# Side-chain edits in a minibinder against a DUF4325 protein

The target was a DUF4325 domain-containing protein from Candidatus Sumerlaeota.

Target sequence: MPHIIYKGIADLRAAHGSFESMKADSNGWIIRLNQLYMTSNGETLLFDCTAVRSGFVQSFYALAEQKGNRVTLRIDPHTAVARNEGVKRSLLVIRDFLLLTSPGLEFDKSNLPPEILSLTEDFPPTP

Starting minibinder: MDELFREALRLFRRAYRPYKRGRFTDEGKKELREIFRKAGIKSSNFNWIFRHIIRAFRFFVNGYISESQVEKLLRRYLDRLERRLREEQA

Structure prediction before any mutation:
Amino acid sequence: MPHIIYKGIADLRAAHGSFESMKADSNGWIIRLNQLYMTSNGETLLFDCTAVRSGFVQSFYALAEQKGNRVTLRIDPHTAVARNEGVKRSLLVIRDFLLLTSPGLEFDKSNLPPEILSLTEDFPPTP
Amino acid sequence: MDELFREALRLFRRAYRPYKRGRFTDEGKKELREIFRKAGIKSSNFNWIFRHIIRAFRFFVNGYISESQVEKLLRRYLDRLERRLREEQA
Repeated sequence: MPHIIYKGIADLRAAHGSFESMKADSNGWIIRLNQLYMTSNGETLLFDCTAVRSGFVQSFYALAEQKGNRVTLRIDPHTAVARNEGVKRSLLVIRDFLLLTSPGLEFDKSNLPPEILSLTEDFPPTP
Repeated sequence: MDELFREALRLFRRAYRPYKRGRFTDEGKKELREIFRKAGIKSSNFNWIFRHIIRAFRFFVNGYISESQVEKLLRRYLDRLERRLREEQA
């Protein structure tokens, strides 16, 4: 499953509290973060995601999970979804959102290709 | 840190490009770098905080956060920068 791992402590409660649904245009994919849920202990965020490209739509969940001094962003392994570019780019949108409120996180590792990891996401206004 | 916060906010308002570019001007980046340099902030730490500032501005211009949220985030970034500087001296 696609994933990105950071070292550090994320402020997941701040991320949850600041969340509003958003849409990003990423290399012909429209990535939507529709809703965000947090576990009662505040250690896991669940993202309701949609990745859209001409004639093709995928709905899936992604997770941001704090365990010790590490945060893992990943596609929910229980979601049957093609591991295409749109799904991988969804993790970049989530990364940028998480880093917004958690500047202390430092990149550790990922199984995404380096050329995808280096991409900067644009968040154009809707409409 | 209060002075840096105010200067960064002033530069945001002046150097912010109109909608759809979401980019800090080259002149604005240079001016901000000089302010941090005069405060004793090395290039690596400036590059770190600049990435966070730009990300926050991108979210603001796209309508996902308000100006007051940008101000809170900028304060948070400066507080984290201060911690990084203390850790470098330890």

All structures and outcomes below were computed rather than measured, and real binding may differ.

## Helix 4 and the target's Pro103 loop

The mutant K38R+R80E was predicted to stabilize the complex and became the best design so far. Binder position 38, in helix 2, had no lasting target contact as lysine or arginine. In helix 4, Glu80 lay against the target's Pro103 and Gly104, as Arg80 had. The site thus accepted either charge, but the contacts did not explain the gain.

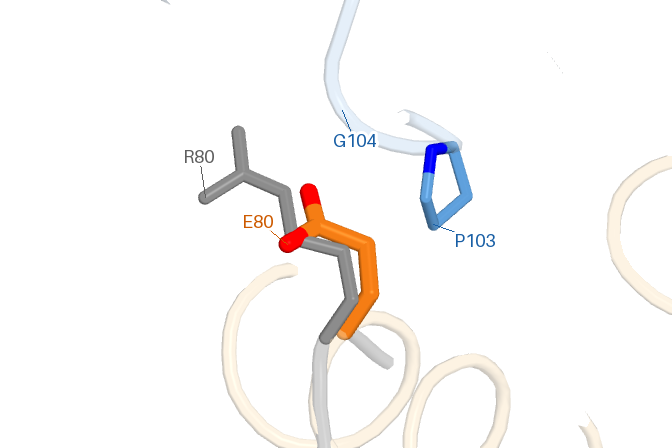
R80E beside the target's Pro103 and Gly104, with the old side chain gray, the new one orange and target residues blue. In every panel, a dashed line is a polar contact in that particular model; only those that persist from model to model count as bonds in the text.

For R76I+Y77N, the predicted effect was strongly negative, with no reliable placement of the binder. In helix 4, Arg76 had formed a salt bridge with the target's Asp11 and a hydrogen bond to the Thr101 backbone. Tyr77 had hydrogen-bonded to the Leu100 backbone, and both had rested against Pro103. Isoleucine cannot make arginine's polar bonds and asparagine lacks tyrosine's ring, so either edit could have contributed.

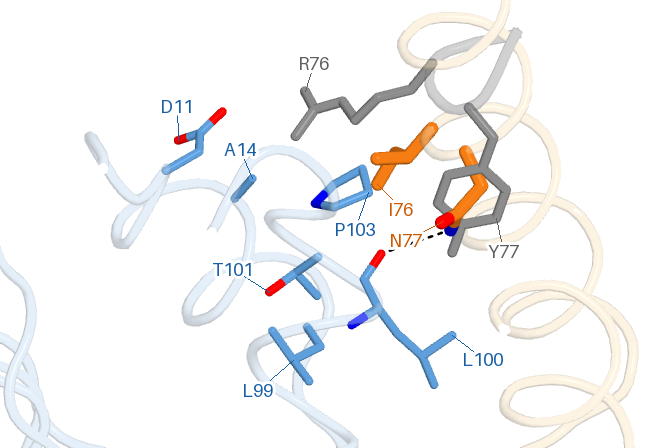
R76I+Y77N with the target's Asp11, Leu100, Thr101 and Pro103.

## The target's Met22 and Leu100 surface

Y64E+E80N was predicted to destabilize the complex severely, leaving its geometry uncertain. The binder's loop residue Tyr64 had covered the target's Met22 and Phe123 and hydrogen-bonded to the Lys23 backbone. A carboxylate may have suited these nonpolar neighbors poorly, although the edit at position 80 could not be excluded.

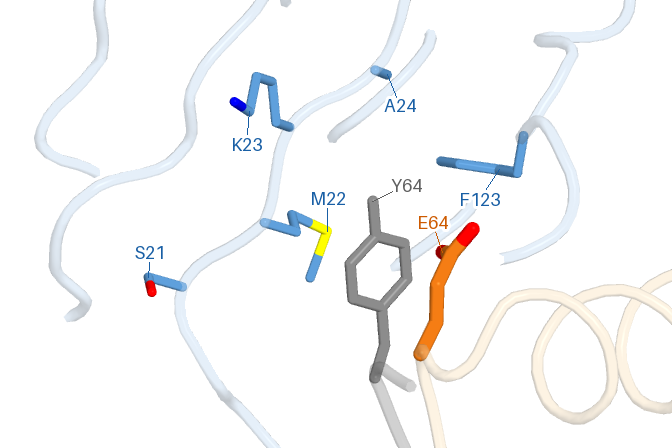
Y64E, overlaid on the earlier pose, near the target's Met22, Lys23 and Phe123.

A large negative effect was predicted for R55K+R58E+R76L+Y77F, which yielded no dependable binding mode. In binder helix 3, Arg55 had lain along the target's Asp96, Leu99 and Leu100, while Arg58 grazed Glu121, which a glutamate might repel. The helix 4 edits removed the groups that hydrogen-bonded to the target's backbone. These possible costs could not be separated.

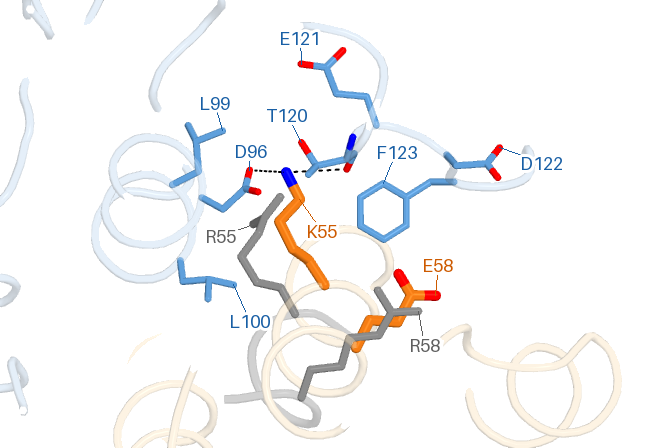
R55K+R58E near the target's Asp96, Leu99, Leu100 and Glu121.

F59K+Q69T+L73I+R84L was expected to destabilize the complex greatly, and the binder could not be placed with confidence. Its Phe59, in helix 3, had nestled among the target's Met22, Phe97, Leu100 and Phe123. Burying a lysine's charge there would probably be costly, though the accompanying helix 4 edits may also have mattered.

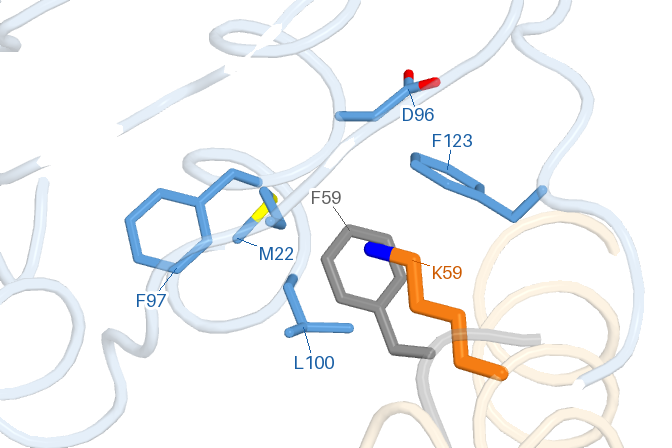
F59K, overlaid on the earlier pose, among the target's Met22, Phe97, Leu100 and Phe123.

With Q69H+L73I, the predicted effect was again strongly negative and the pose unresolved. The binder's Gln69 had only brushed the target's Ser18, whereas Leu73 sat against Leu100 and Thr101. Isoleucine is similarly hydrophobic but branches closer to the backbone, which may have spoiled the fit. A cost from His69 remained possible.

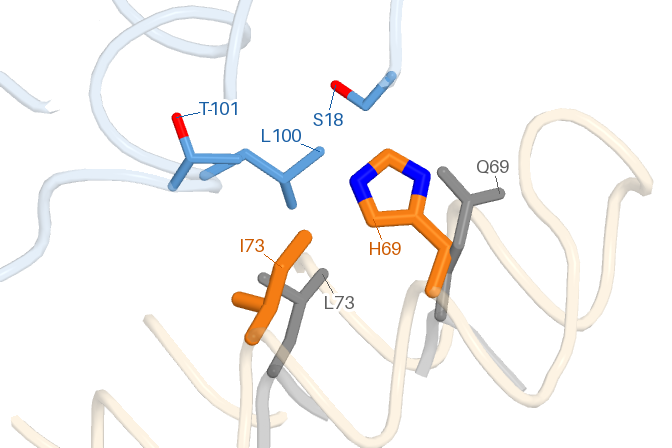
Q69H+L73I, overlaid on the earlier pose, with the target's Ser18, Leu100 and Thr101.

## Charged residues around the interface

R58D+R76S was predicted to destabilize the complex sharply and gave no trustworthy arrangement. Aspartate at binder position 58 would bring a negative charge near the target's Glu121. Serine at 76 was probably too short either to reach Asp11 or to cover Pro103 as arginine had.

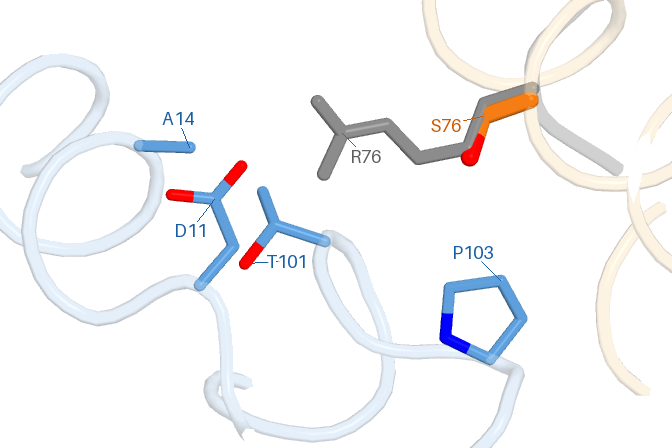
R76S, overlaid on the earlier pose, near the target's Asp11, Thr101 and Pro103.

The predicted effect of V61S+R76Q was negative. The binder's Gln76 kept only a glancing contact with the target's Thr101, giving up the salt bridge, the hydrogen bond and the Pro103 contact. Ser61, in helix 3, lost valine's faint contact with Thr126, and Tyr77 no longer pressed against Leu100. A new salt bridge from the binder's Arg58 to Asp122 apparently did not compensate.

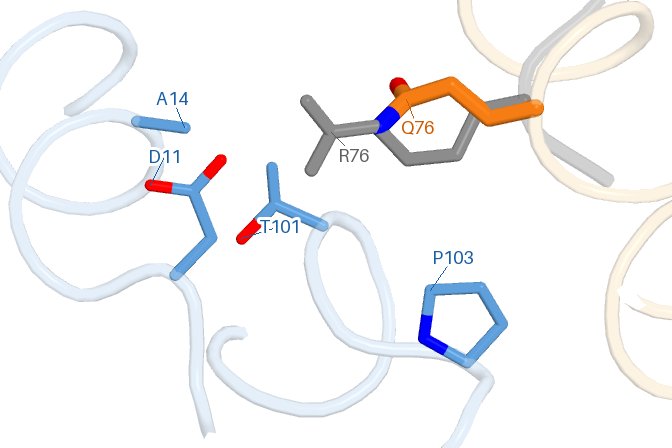
R76Q with the target's Asp11, Thr101 and Pro103.

For K20S+R84L, the prediction was a large destabilization, with no credible pose. The binder's loop residue Lys20 had made no persistent target contact, and Arg84 in helix 4 had only skimmed the target's Glu106. Such sparse contacts did not account for the result.

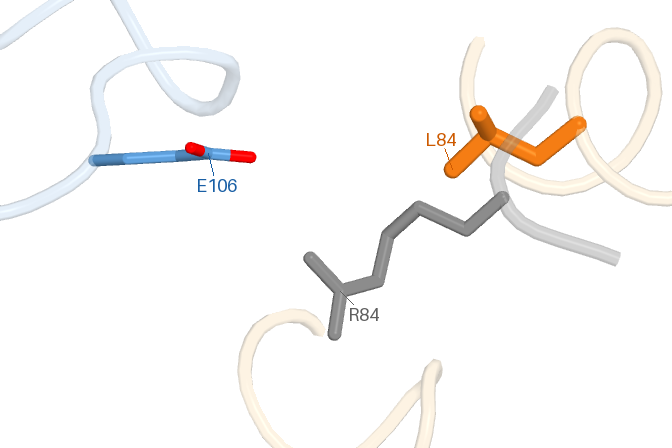
R84L beside the target's Glu106.

## The binder's loop between helices 3 and 4

Y64H+Q69R left the predicted stability essentially unchanged and was not carried forward. The binder's His64 retained contact with the target's Met22 but lost Phe123 and the hydrogen bond to Lys23. Arg69 lightly met Thr101 as well as Ser18. Either tyrosine's extra contacts were dispensable or the edits offset one another.

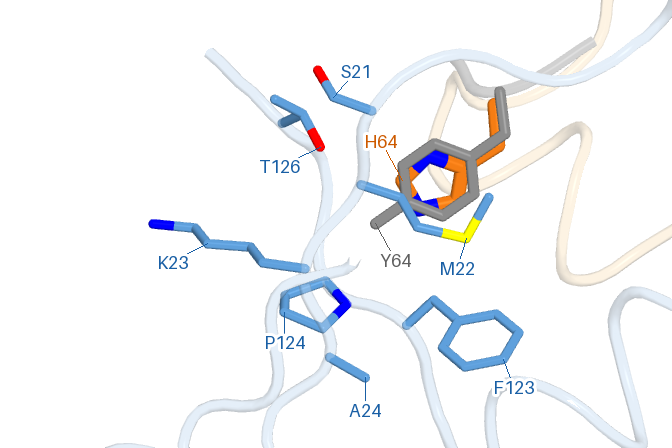
Y64H near the target's Met22, Lys23 and Phe123.

R55Q+A56K+Y64F+L73V had a strongly negative predicted effect, and no reliable complex emerged. Binder positions 55, 56 and 73 had all bordered the target's Leu100. Lysine might crowd the space beside it that alanine had occupied, while glutamine and valine shortened the other side chains. Phe64 also lacked tyrosine's hydrogen-bonding hydroxyl. No single cause could be assigned.

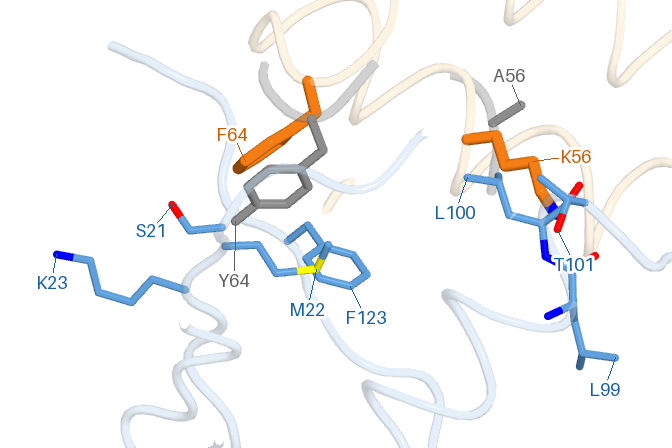
Y64F+A56K, overlaid on the earlier pose, with the target's Met22, Lys23, Leu100 and Phe123.

A8L+Y64N+Q69K+R76I was predicted to stabilize the complex and became the best design so far. The binder's Asn64 kept the contact with the target's Met22 and the hydrogen bond to the Lys23 backbone, though it lost Phe123. Ile76 retained only Pro103, a suitable nonpolar partner. Lys69 brushed Ser18 and Thr101, and position 8 in helix 1 still had no stable target contact.

The pose also shifted. The binder's Lys29 gained a salt bridge with the target's Asp122 and contact with Pro125, while Phe59 left Phe123 and Glu80 left Pro103. The new contacts may have outweighed the losses, but no edit could be credited alone. Arg76's polar bonds were evidently dispensable in this setting.

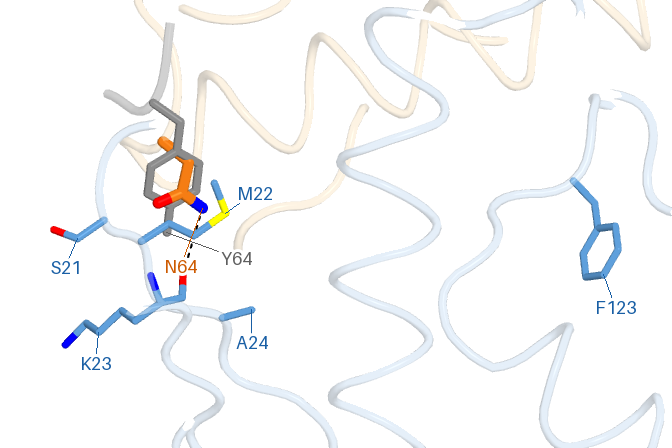
Y64N with the target's Met22, Lys23 and Phe123.

## Binder side chains around the target's Leu100 and Pro103

H52F+I65K was predicted to destabilize the complex heavily, leaving the binder's position in doubt. His52, in binder helix 3, had leaned on the target's Pro103, and the loop residue Ile65 had grazed Leu100. The larger, nonpolar ring may have fitted poorly, or lysine's charge may have been unwelcome near the leucine.

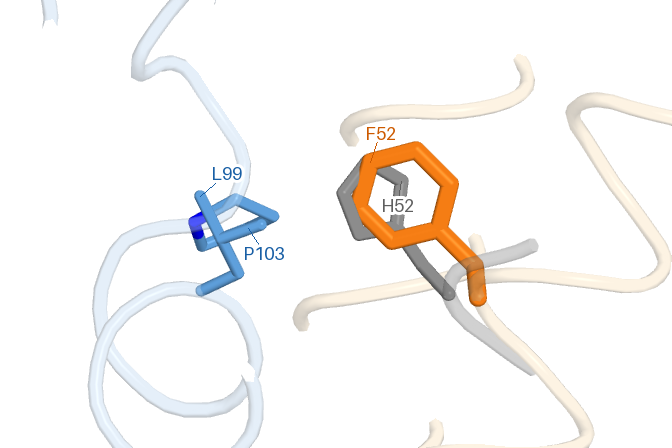
H52F beside the target's Leu99 and Pro103.

The predicted effect of T25S+L73Y was positive, and this mutant became the best design so far. In the shifted pose, the binder's Leu73 had reached only the target's Leu100, whereas the longer Tyr73 spanned Leu100 and Thr101. Loop position 25 made no sustained target contact before or after, and Lys29 lost its close packing with Asp122. Broader coverage by the ring was the likeliest explanation, although it was not isolated.

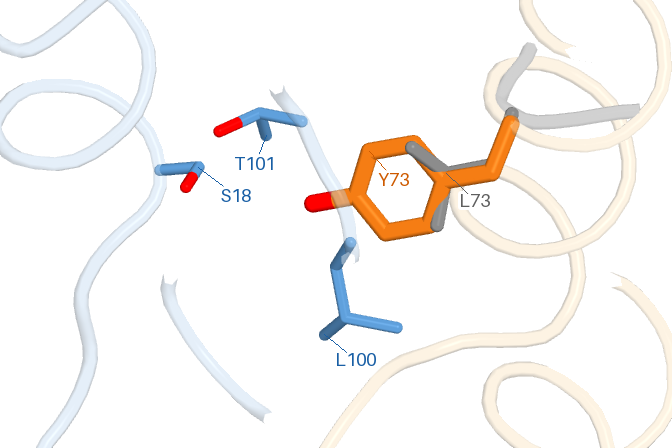
L73Y with the target's Ser18, Leu100 and Thr101.

R51T+R55F+F59K+N64W was predicted to destabilize the complex severely and produced no convincing pose. The edits removed the binder arginines that formed salt bridges with the target's Glu121 (Arg51) and Asp96 (Arg55). They also put a charge where Phe59 had met Met22, Phe97 and Leu100, and a bulky ring where Asn64 had bonded to Lys23. Any of these could have been costly.

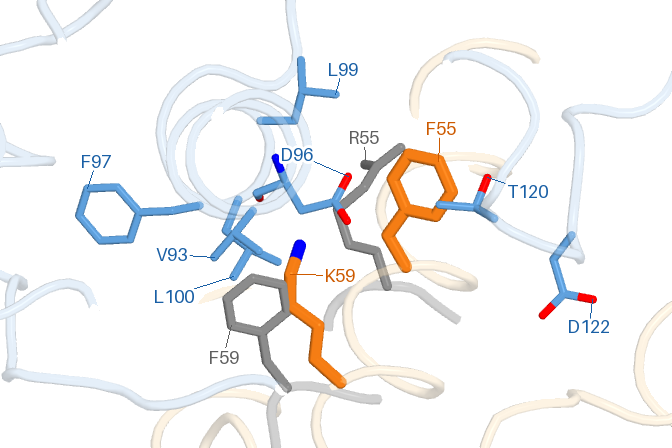
R55F+F59K near the target's Asp96, Phe97, Leu99 and Leu100.

W48F+Y77N had a strongly negative predicted effect. Phe48, in binder helix 3, still met the target's Pro103, as tryptophan had. Asn77 kept Pro103 and the hydrogen bond to the Leu100 backbone but no longer packed against Leu100, while Glu80 regained Pro103. Since Y77N had also accompanied an earlier large loss, tyrosine's ring probably mattered beyond its hydrogen bond, although the smaller ring at 48 may have contributed.

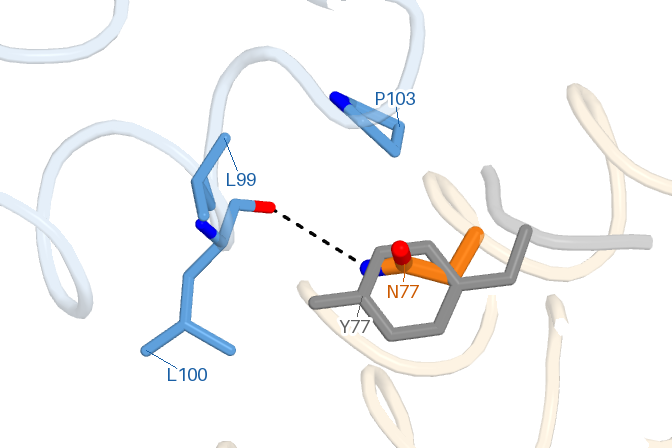
Y77N with the target's Leu99, Leu100 and Pro103.

## What the target asks of a binder

The best design overall carried A8L+T25S+K38R+Y64N+Q69K+L73Y+R76I+R80E. It was predicted to form a much more stable complex than the starting design, with a confidently modelled interface.

Final sequence: MDELFRELLRLFRRAYRPYKRGRFSDEGKKELREIFRRAGIKSSNFNWIFRHIIRAFRFFVNGNISESKVEKYLRIYLDELERRLREEQA

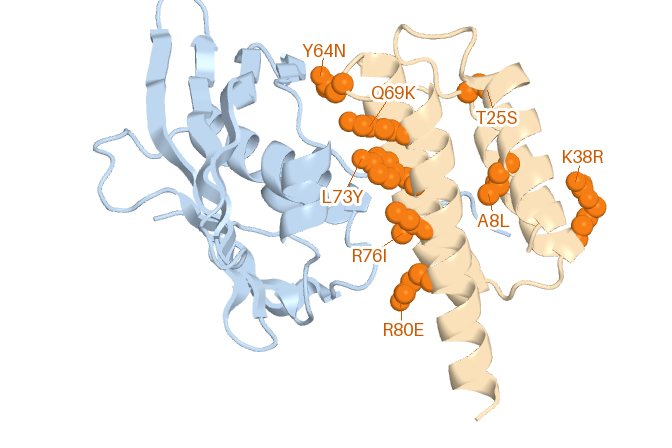
The final complex, with the target pale blue, the binder pale orange and side chains that differ from the start as orange spheres.

The predictions favored broad nonpolar coverage of the target's Leu100 and Pro103, although edits were always assessed in combination. Binder positions 59, 73 and 77 suited aromatic side chains, with Phe59 also reaching Met22 and Phe97 and Tyr77 bonding to the Leu100 backbone. Trp48, His52 and Ile76 surrounded Pro103, while Phe46 and Phe50 met the target's proline-rich tail.

Around this core, the predictions favored retaining positive binder residues opposite the target's acids: Arg55 with Asp96, Arg51 with Glu121, and Lys29 and Arg58 with Asp122. Position 64 accepted tyrosine, histidine or asparagine against Met22, and Lys69 finally offered a hydrogen bond to the Ser18 backbone. The combinations to avoid were those with lysine at 59, an acid at 58 or 64, isoleucine or valine at 73, asparagine at 77, or a replacement for Arg55.